# Design review: a nanobody against the IQGAP2 CH domain

The target is the calponin-homology (CH) domain of human Ras GTPase-activating-like protein IQGAP2. The site spans helices and adjoining loops, mixing hydrophobic side chains with polar and charged ones.

Target sequence: LCHLEEAKRWMEVCLVEELPPTTELEEGLRNGVYLAKLAKFFAPKMVSEKKIYDVEQTRYKKSGLHFRHTDNTVQWLRAMESIGLPKIFYPETTDVYDRKNIPRMIYCIHALSLYL

Starting nanobody (VHH): QWQLVESGGGLVQAGGSLRLSCTASGFVTGIYLMGWYRQTAGNEREWVAFINDDGGADYADSVKGRFTISRDNAKNTVYLQMNSLKPEDTAVYYCAALLKRGYSYSWGQGTPVTVSS

Folding the sequences together gives this model.
């Protein structure tokens, strides 16, 4: 929980954008939009805003998760690889999309913040 | 090593149908998503459809109702049934797969589809 709040605050600083409340953040990260925006912040040559699927989250709000939202998470993972973050920290895409291991995702975000 | 091998592309008249296939050849386990992208000259690849290992499917708005994706897990094969084809469906169609432990898509070499008016 403490790491979750720290991750949220760090991401909000990087993105200059308010993220969902901490109690909703785990669900709010599943579509990968905020993760891809974070990738745009630290690896802008790898990720541009036009490559972020559903960047305004209108499709997510209307009809929930779509499998194409996994594009966003994949972009984040590839962006971390491009800057050399060790793969031992990476979640699987299903850890995020299917919520199979949200602590692993948060741990990765925390490691990324210290790496940068 | 393993690879994705597409087939089924070709020339078809508007209103016609084609069925694309893509097989993961070689030793591979743990394919989470399989699906299709397409690309026209001068444009980035456009997502078409994905299907997960439980049969849940999702489609781009431009093809919903006309295309059906299906998957045979025993054969590591994904199919795209394309009905009511339009000239704007003309593209090179690429198979894509995402492993459960993968952090990037694996891509096939592409199969061209041409829909004439």
């Amino acid at each position: 929980l403490c790491h979750l709040e720290e991750a949220k605050r760090w991401m909000e600083v990087c993105l200059v954008e308010e993220l969902p409340p901490t109690t909703e953040l785990e669900e709010g990260l599943r579509n990968g939009v905020y993760l891809a925006k974070l990738a745009k912040f630290f690896a802008p040559k790898m990720v541009s805003e036009k490559k972020i699927y559903d960047v305004e989250q209108t499709r997510y709000k209307k009809s929930g998760l779509h499998f194409r939202h996994t594009d966003n998470t994949v972009q984040w993972l590839r962006a971390m690889e491009s800057i050399g973050l060790p793969k031992i920290f990476y979640p699987e895409t299903t850890d995020v999309y299917d919520r199979k291991n949200i602590p692993r995702m948060i741990y990765c975000i925390h490691a990324l913040s210290l790496y940068l | 090593q393993w690879q994705l091998v597409e087939s089924g592309g070709g020339l078809v008249q508007a209103g016609g149908s084609l069925r694309l296939s893509c097989t993961a050849s070689g030793f591979v386990t743990g394919i989470y998503l399989m699906g299709w992208y397409r690309q026209t000259a001068g444009n980035e690849r456009e997502w078409v459809a994905f299907i997960n290992d439980d049969g849940g499917a999702d489609y781009a708005d431009s093809v919903k109702g006309r295309f059906t994706i299906s998957r045979d897990n025993a054969k590591n094969t994904v199919y795209l049934q394309m009905n009511s084809l339009k000239p704007e469906d003309t593209a090179v169609y690429y198979c894509a797969a995402l492993l459960k432990r993968g952090y990037s898509y694996s891509w096939g070499q592409g199969t061209p589809v041409t829909v004439s008016s």

All structures, and all verdicts on whether a change strengthens, weakens or maintains binding, come from computation rather than measurement. Numbering is sequential along each chain, with no antibody scheme, and residues belong to the binder unless marked as the target's.

## 1. K100R + R101K + Y103T

K100R + R101K + Y103T, all in CDR3, ranks better than the start and becomes the current lead. Y103 rests against target L77; the smaller threonine keeps that contact, reaches target Y90 and hydrogen-bonds to target E81. Position 101 stays against target E92 but gives up its salt bridge, while R100 sits near the like-charged target K100. Threonine's mix of methyl and hydroxyl plausibly suits this spot, though its contribution is not isolated.

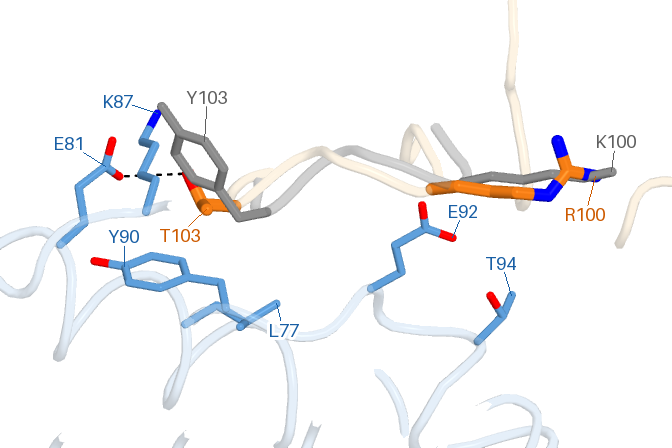
Y103T and K100R, with old side chains gray and new ones orange, near target L77, E81, Y90 and E92 in blue. Throughout, dashed lines are the polar contacts of just the one model drawn; a bond that most other predictions lack is treated as absent in the text.

## 2. D54G + R100K + K101R

D54G + R100K + K101R ranks worse than the current lead. R101 regains the salt bridge to target E92, and K100 forms a backbone hydrogen bond with target T93. Elsewhere, hydrogen bonds from Y37 to target D71 and from the Y59 backbone to target H66 disappear. Position 54 has no lasting contact either way, and these mixed changes leave the cause unclear.

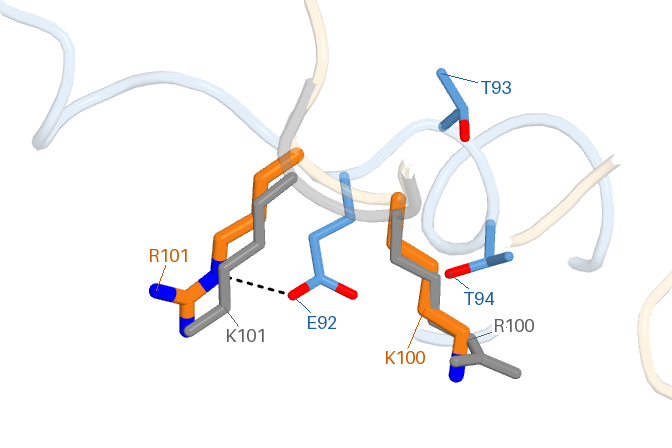
R100K and K101R beside target E92, T93 and T94.

## 3. G56M + D58S + Y105N

G56M + D58S + Y105N is predicted to be severely damaging and is dropped. In the current lead, CDR2's D58 lies against target H66 and F67 and hydrogen-bonds to the latter's backbone, while CDR3's Y105 bonds to target D71. The variant has no reliable placement, so disruption of these anchors is only an inference.

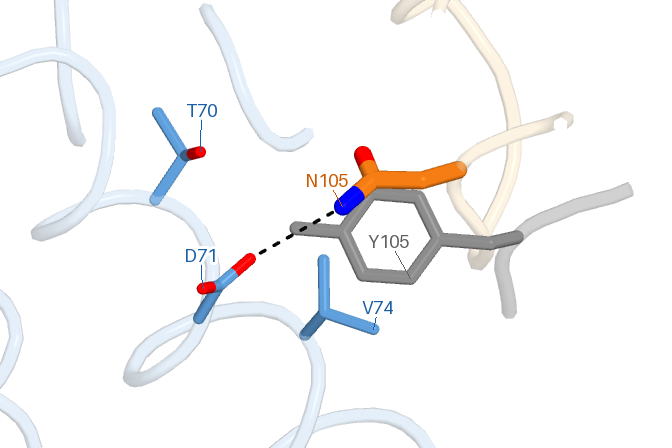
Y105N with target T70, D71 and V74.

## 4. A57T + D58E + G102A

Predicted to be advantageous, A57T + D58E + G102A becomes the current lead. Glutamate keeps aspartate's contacts with target H66 and F67, and positions 57 and 102 still only graze the target. F50 now meets target F67, R100 meets target T94 and Y105 bonds to target T70, although Y37 and W47 lose contacts. The longer acid may let the binder settle differently while holding the same anchor.

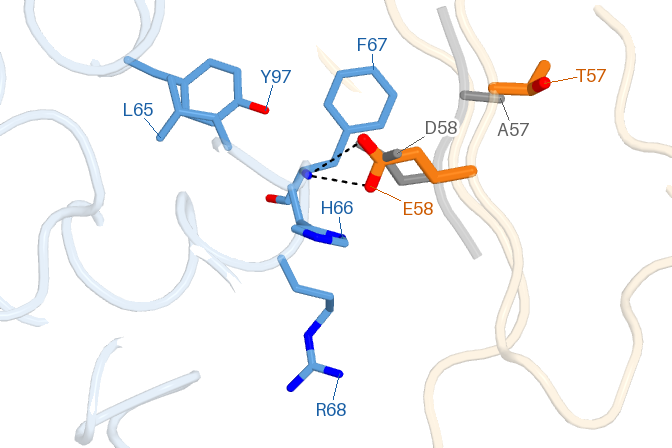
D58E and A57T near target H66, F67 and R68.

## 5. Y32S + N52L + T57W

With Y32S + N52L + T57W, the design ranks far worse, and the current lead stands. CDR1's Y32 normally contacts target T94 and hydrogen-bonds to target D98, while N52 lies against target F67. Removing one ring and adding bulk in CDR2 could disturb both patches, but the new pose is too uncertain to tell.

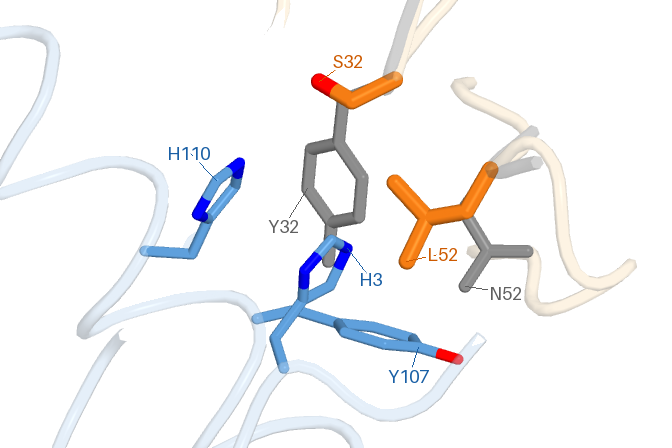
Y32S and N52L near target H3, Y107 and H110, with the old binder laid onto the new pose.

## 6. T29S + G30D + N52D

T29S + G30D + N52D ranks slightly better and is carried forward as the current lead. Positions 29 and 30 in CDR1 have no persistent target contact before or after. D52 touches target F67 just as the similarly shaped asparagine does, and Y32 loses its hydrogen bond to target D98. The contacts do not explain the small gain.

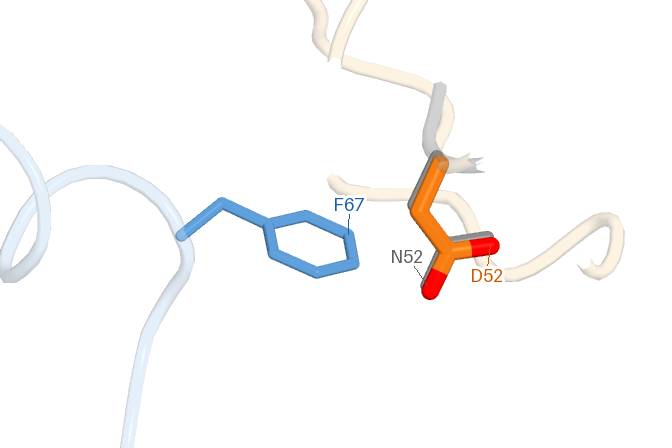
N52D beside target F67.

## 7. G56V + E58V + L98W

G56V + E58V + L98W is predicted to be very harmful and is discarded. Valine's side chain cannot reproduce the hydrogen bond from E58 to the target F67 backbone. Tryptophan may also be too large for the place L98 occupies against target V74 and T93. No dependable pose emerges to check either idea.

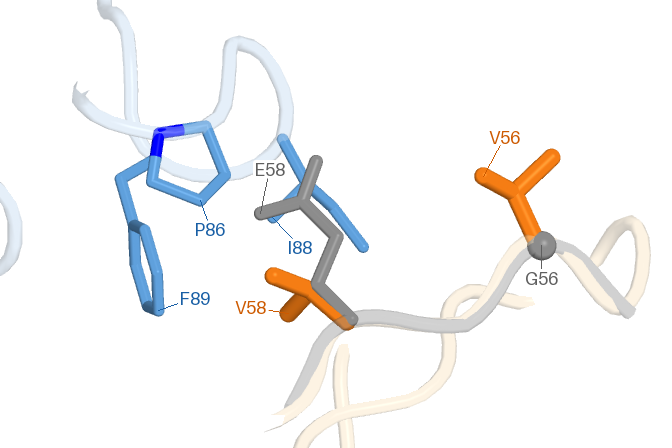
E58V and G56V near target P86, I88 and F89, with the old binder superimposed on the new pose.

## 8. D52S + E58G + L99T

The current lead stays, as D52S + E58G + L99T ranks far worse. D52 and E58 both contact target F67, whereas L99 has no stable partner on the target. Losing the whole side chain at 58 is a plausible cause, although the variant cannot be placed with confidence.

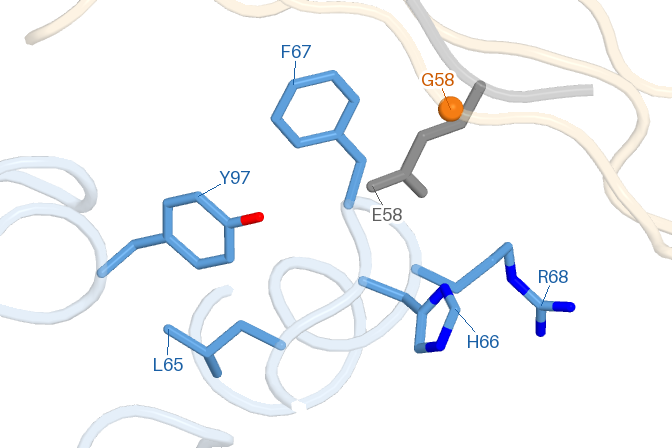
E58G with target H66, F67 and R68.

## 9. G56I + E58D + K101R

G56I + E58D + K101R is predicted to be strongly damaging and is not kept. I56 presses against target F67, D58 hydrogen-bonds to target H66 instead of the target F67 backbone, and R101 forms a salt bridge with target E92. Meanwhile, F50 loses target R68, and R100 loses target T93 and T94. The local gains may come at the cost of the wider fit.

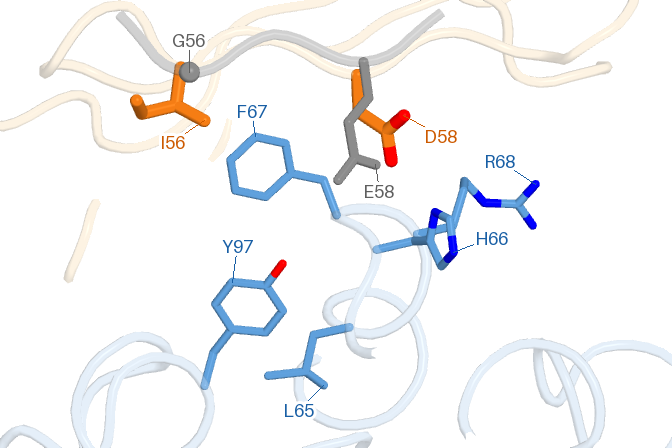
E58D and G56I near target H66, F67 and R68.

## 10. G56S + E58D + K101R

G56S + E58D + K101R ranks far worse and is set aside. It differs from trial 9 only in having serine at 56, where the current lead's glycine brushes target F67, and it yields no trustworthy pose. A smaller side chain there does not rescue the combination.

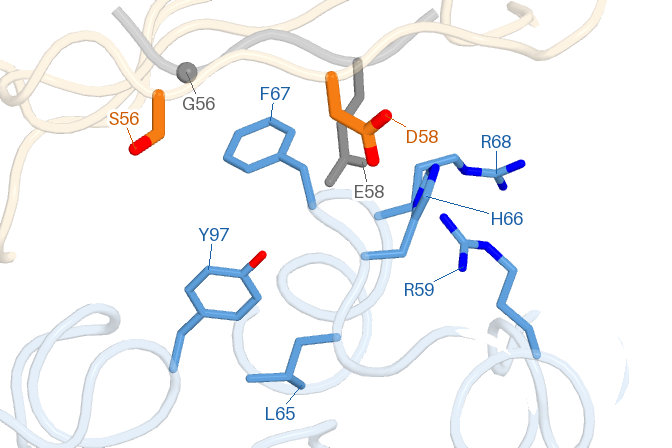
E58D and G56S with target R59, H66 and F67.

## 11. E58R + L98H + Y105H

Predicted to be highly harmful, E58R + L98H + Y105H leaves the current lead in place. It reverses the charge beside target H66 and F67, puts a polar ring where leucine meets target V74, and removes the tyrosine that bonds to target T70 and D71. Any of these could matter, and the new contacts are uncertain.

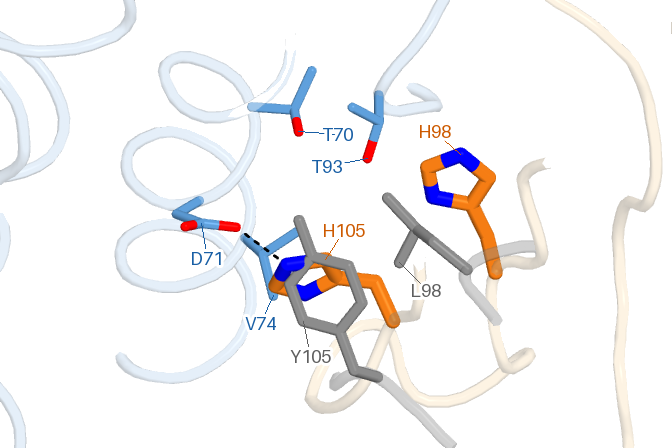
Y105H and L98H with target T70, D71, V74 and T93.

## 12. E58Y + K101Y + T103I

E58Y + K101Y + T103I ranks far worse and is rejected. Tyrosines replace the acid at the target F67 backbone and the lysine beside target E92, while isoleucine lacks the hydroxyl that T103 offers target E81. Lost polar pairing is a reasonable inference, but no reliable pose supports it.

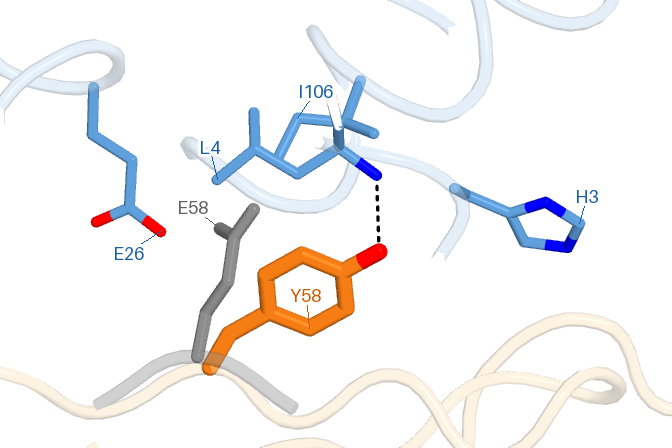
E58Y near target H3, L4, E26 and I106, with the old binder overlaid on the new pose.

## 13. G56S + K101R + Y105R

G56S + K101R + Y105R is predicted to be harmful, so the current lead remains. R105 keeps the hydrogen bond to target T70 and forms a salt bridge with target D71, as R101 does with target E92. However, the tyrosine's packing against target D71 and V74 is gone, and L33 loses target T70. Charge pairing may not make up for the ring, though S56, still only skimming target F67, could also contribute.

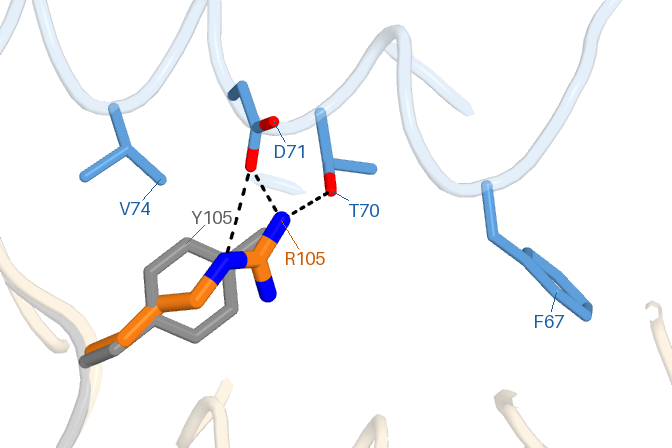
Y105R among target F67, T70, D71 and V74.

## 14. E58N + K101R + T103Y

E58N + K101R + T103Y ranks far worse and goes no further. It puts a shorter, neutral side chain beside target F67 and restores the starting residues at 101 and 103, removing the threonine that bonds to target E81. With the pose uncertain, these effects cannot be separated.

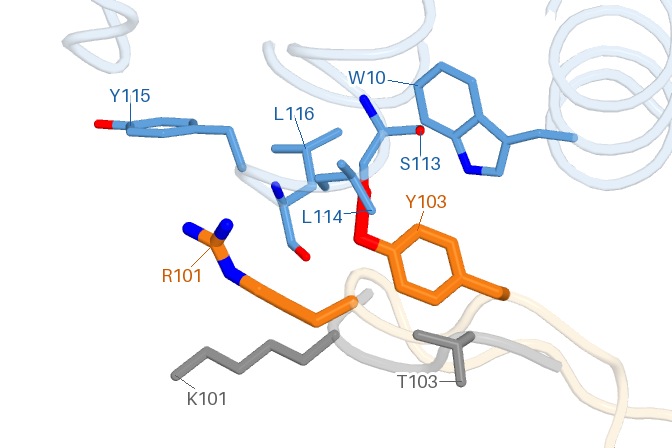
T103Y and K101R near target W10, L114 and Y115, with the old binder laid onto the new pose.

## 15. T103Y + S104I + Y105L

T103Y + S104I + Y105L is predicted to be severely damaging and is dropped. S104 has only a glancing contact with target V74, but its two neighbours supply hydrogen bonds to target E81, T70 and D71. A more hydrophobic stretch probably serves those partners poorly, although no convincing pose is found.

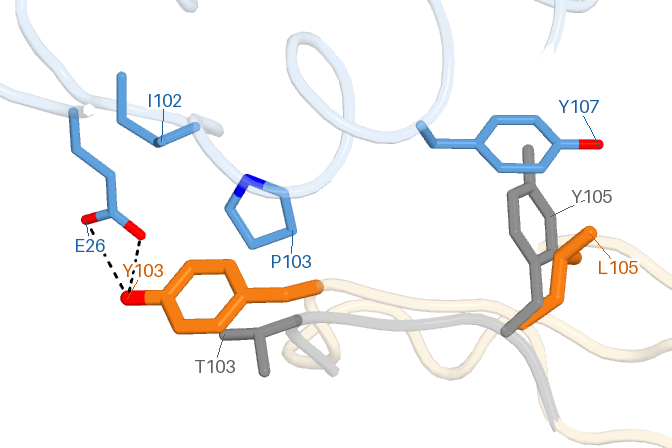
T103Y and Y105L near target E26, I102, P103 and Y107, with the old binder superimposed on the new pose.

## 16. D52S + T57I + E58D

D52S + T57I + E58D ranks worse, leaving the current lead unchanged. Contacts at 52 and 57 are preserved, and D58 keeps the bond to the target F67 backbone but no longer rests on target H66. F50 loses target R68, and both L98 and R100 lose target T93. The shorter acid may shift how the binder sits.

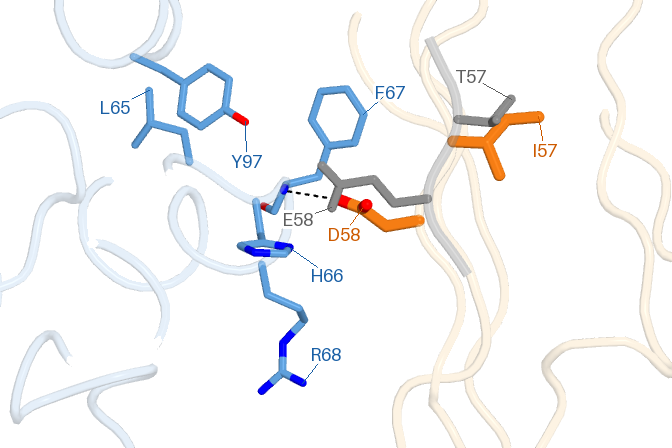
E58D and T57I beside target H66, F67 and R68.

## 17. S29T + G56S + A102G

S29T + G56S + A102G is predicted to be very harmful and is not adopted. Positions 29 and 102 revert to their starting residues with no change in their contacts. S56 now lies against target F67, while F50 loses target R68 and R100 loses its backbone bond to target T93. The resemblance to trial 9 suggests that a side chain at 56 can disturb the fit, though added CDR3 flexibility from G102 may also count.

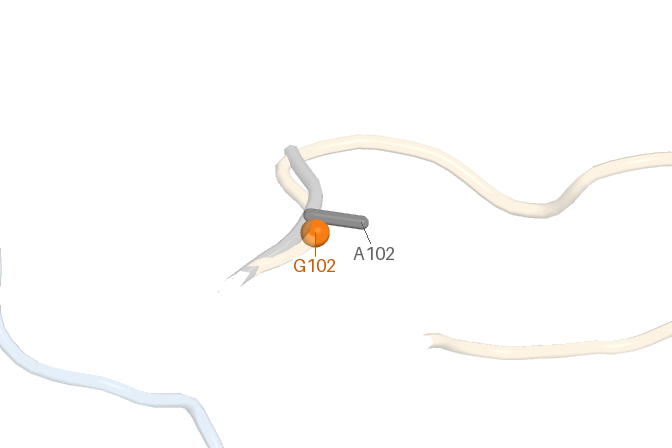
A102G, with no target residue close enough to be drawn.

## The best design and what the target favors

The best design comes from trial 6 and combines the substitutions of trials 1, 4 and 6. It ranks far better than the start, and its predicted interface is moderately confident.

Final sequence: QWQLVESGGGLVQAGGSLRLSCTASGFVSDIYLMGWYRQTAGNEREWVAFIDDDGGTEYADSVKGRFTISRDNAKNTVYLQMNSLKPEDTAVYYCAALLRKATSYSWGQGTPVTVSS

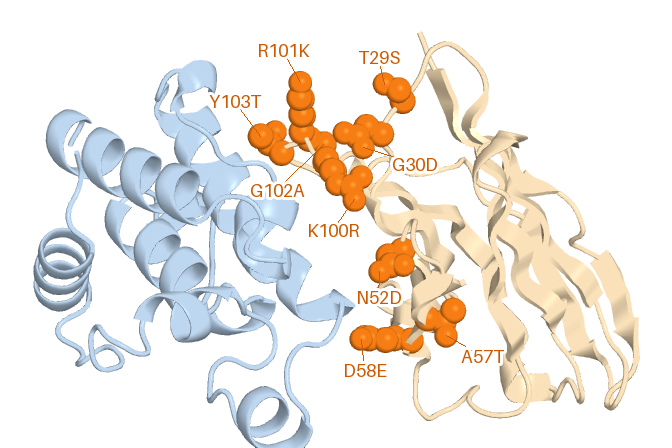
The final complex, with the target pale blue, the binder pale orange and side chains that differ from the start as orange spheres.

Because every trial changes several residues, the following preferences are inferences.

Around target H66, F67 and R68, the predictions favor packing from L33, W47, F50 and D52, with glutamate at 58 bonding to the target backbone. Every return to aspartate at 58 ranks worse, and every non-acidic replacement ranks far worse. Glycine is favored at 56, perhaps for its size or backbone freedom, since even serine appears only in lower-ranked designs.

Along CDR3, the predictions favor leucine at 98 against target V74, threonine at 103 for target L77, Y90 and E81, and tyrosine at 105 to combine ring packing with hydrogen bonds to target T70 and D71. R100 and K101, joined by CDR1's Y32, cover target E92 to T94.

The predictions argue against adding a side chain at 56, removing the acid at 58, enlarging 103 or replacing Y105. They also give no reason to pursue salt bridges for their own sake: R101 repeatedly pairs with target E92, yet every trial that restores it ranks worse.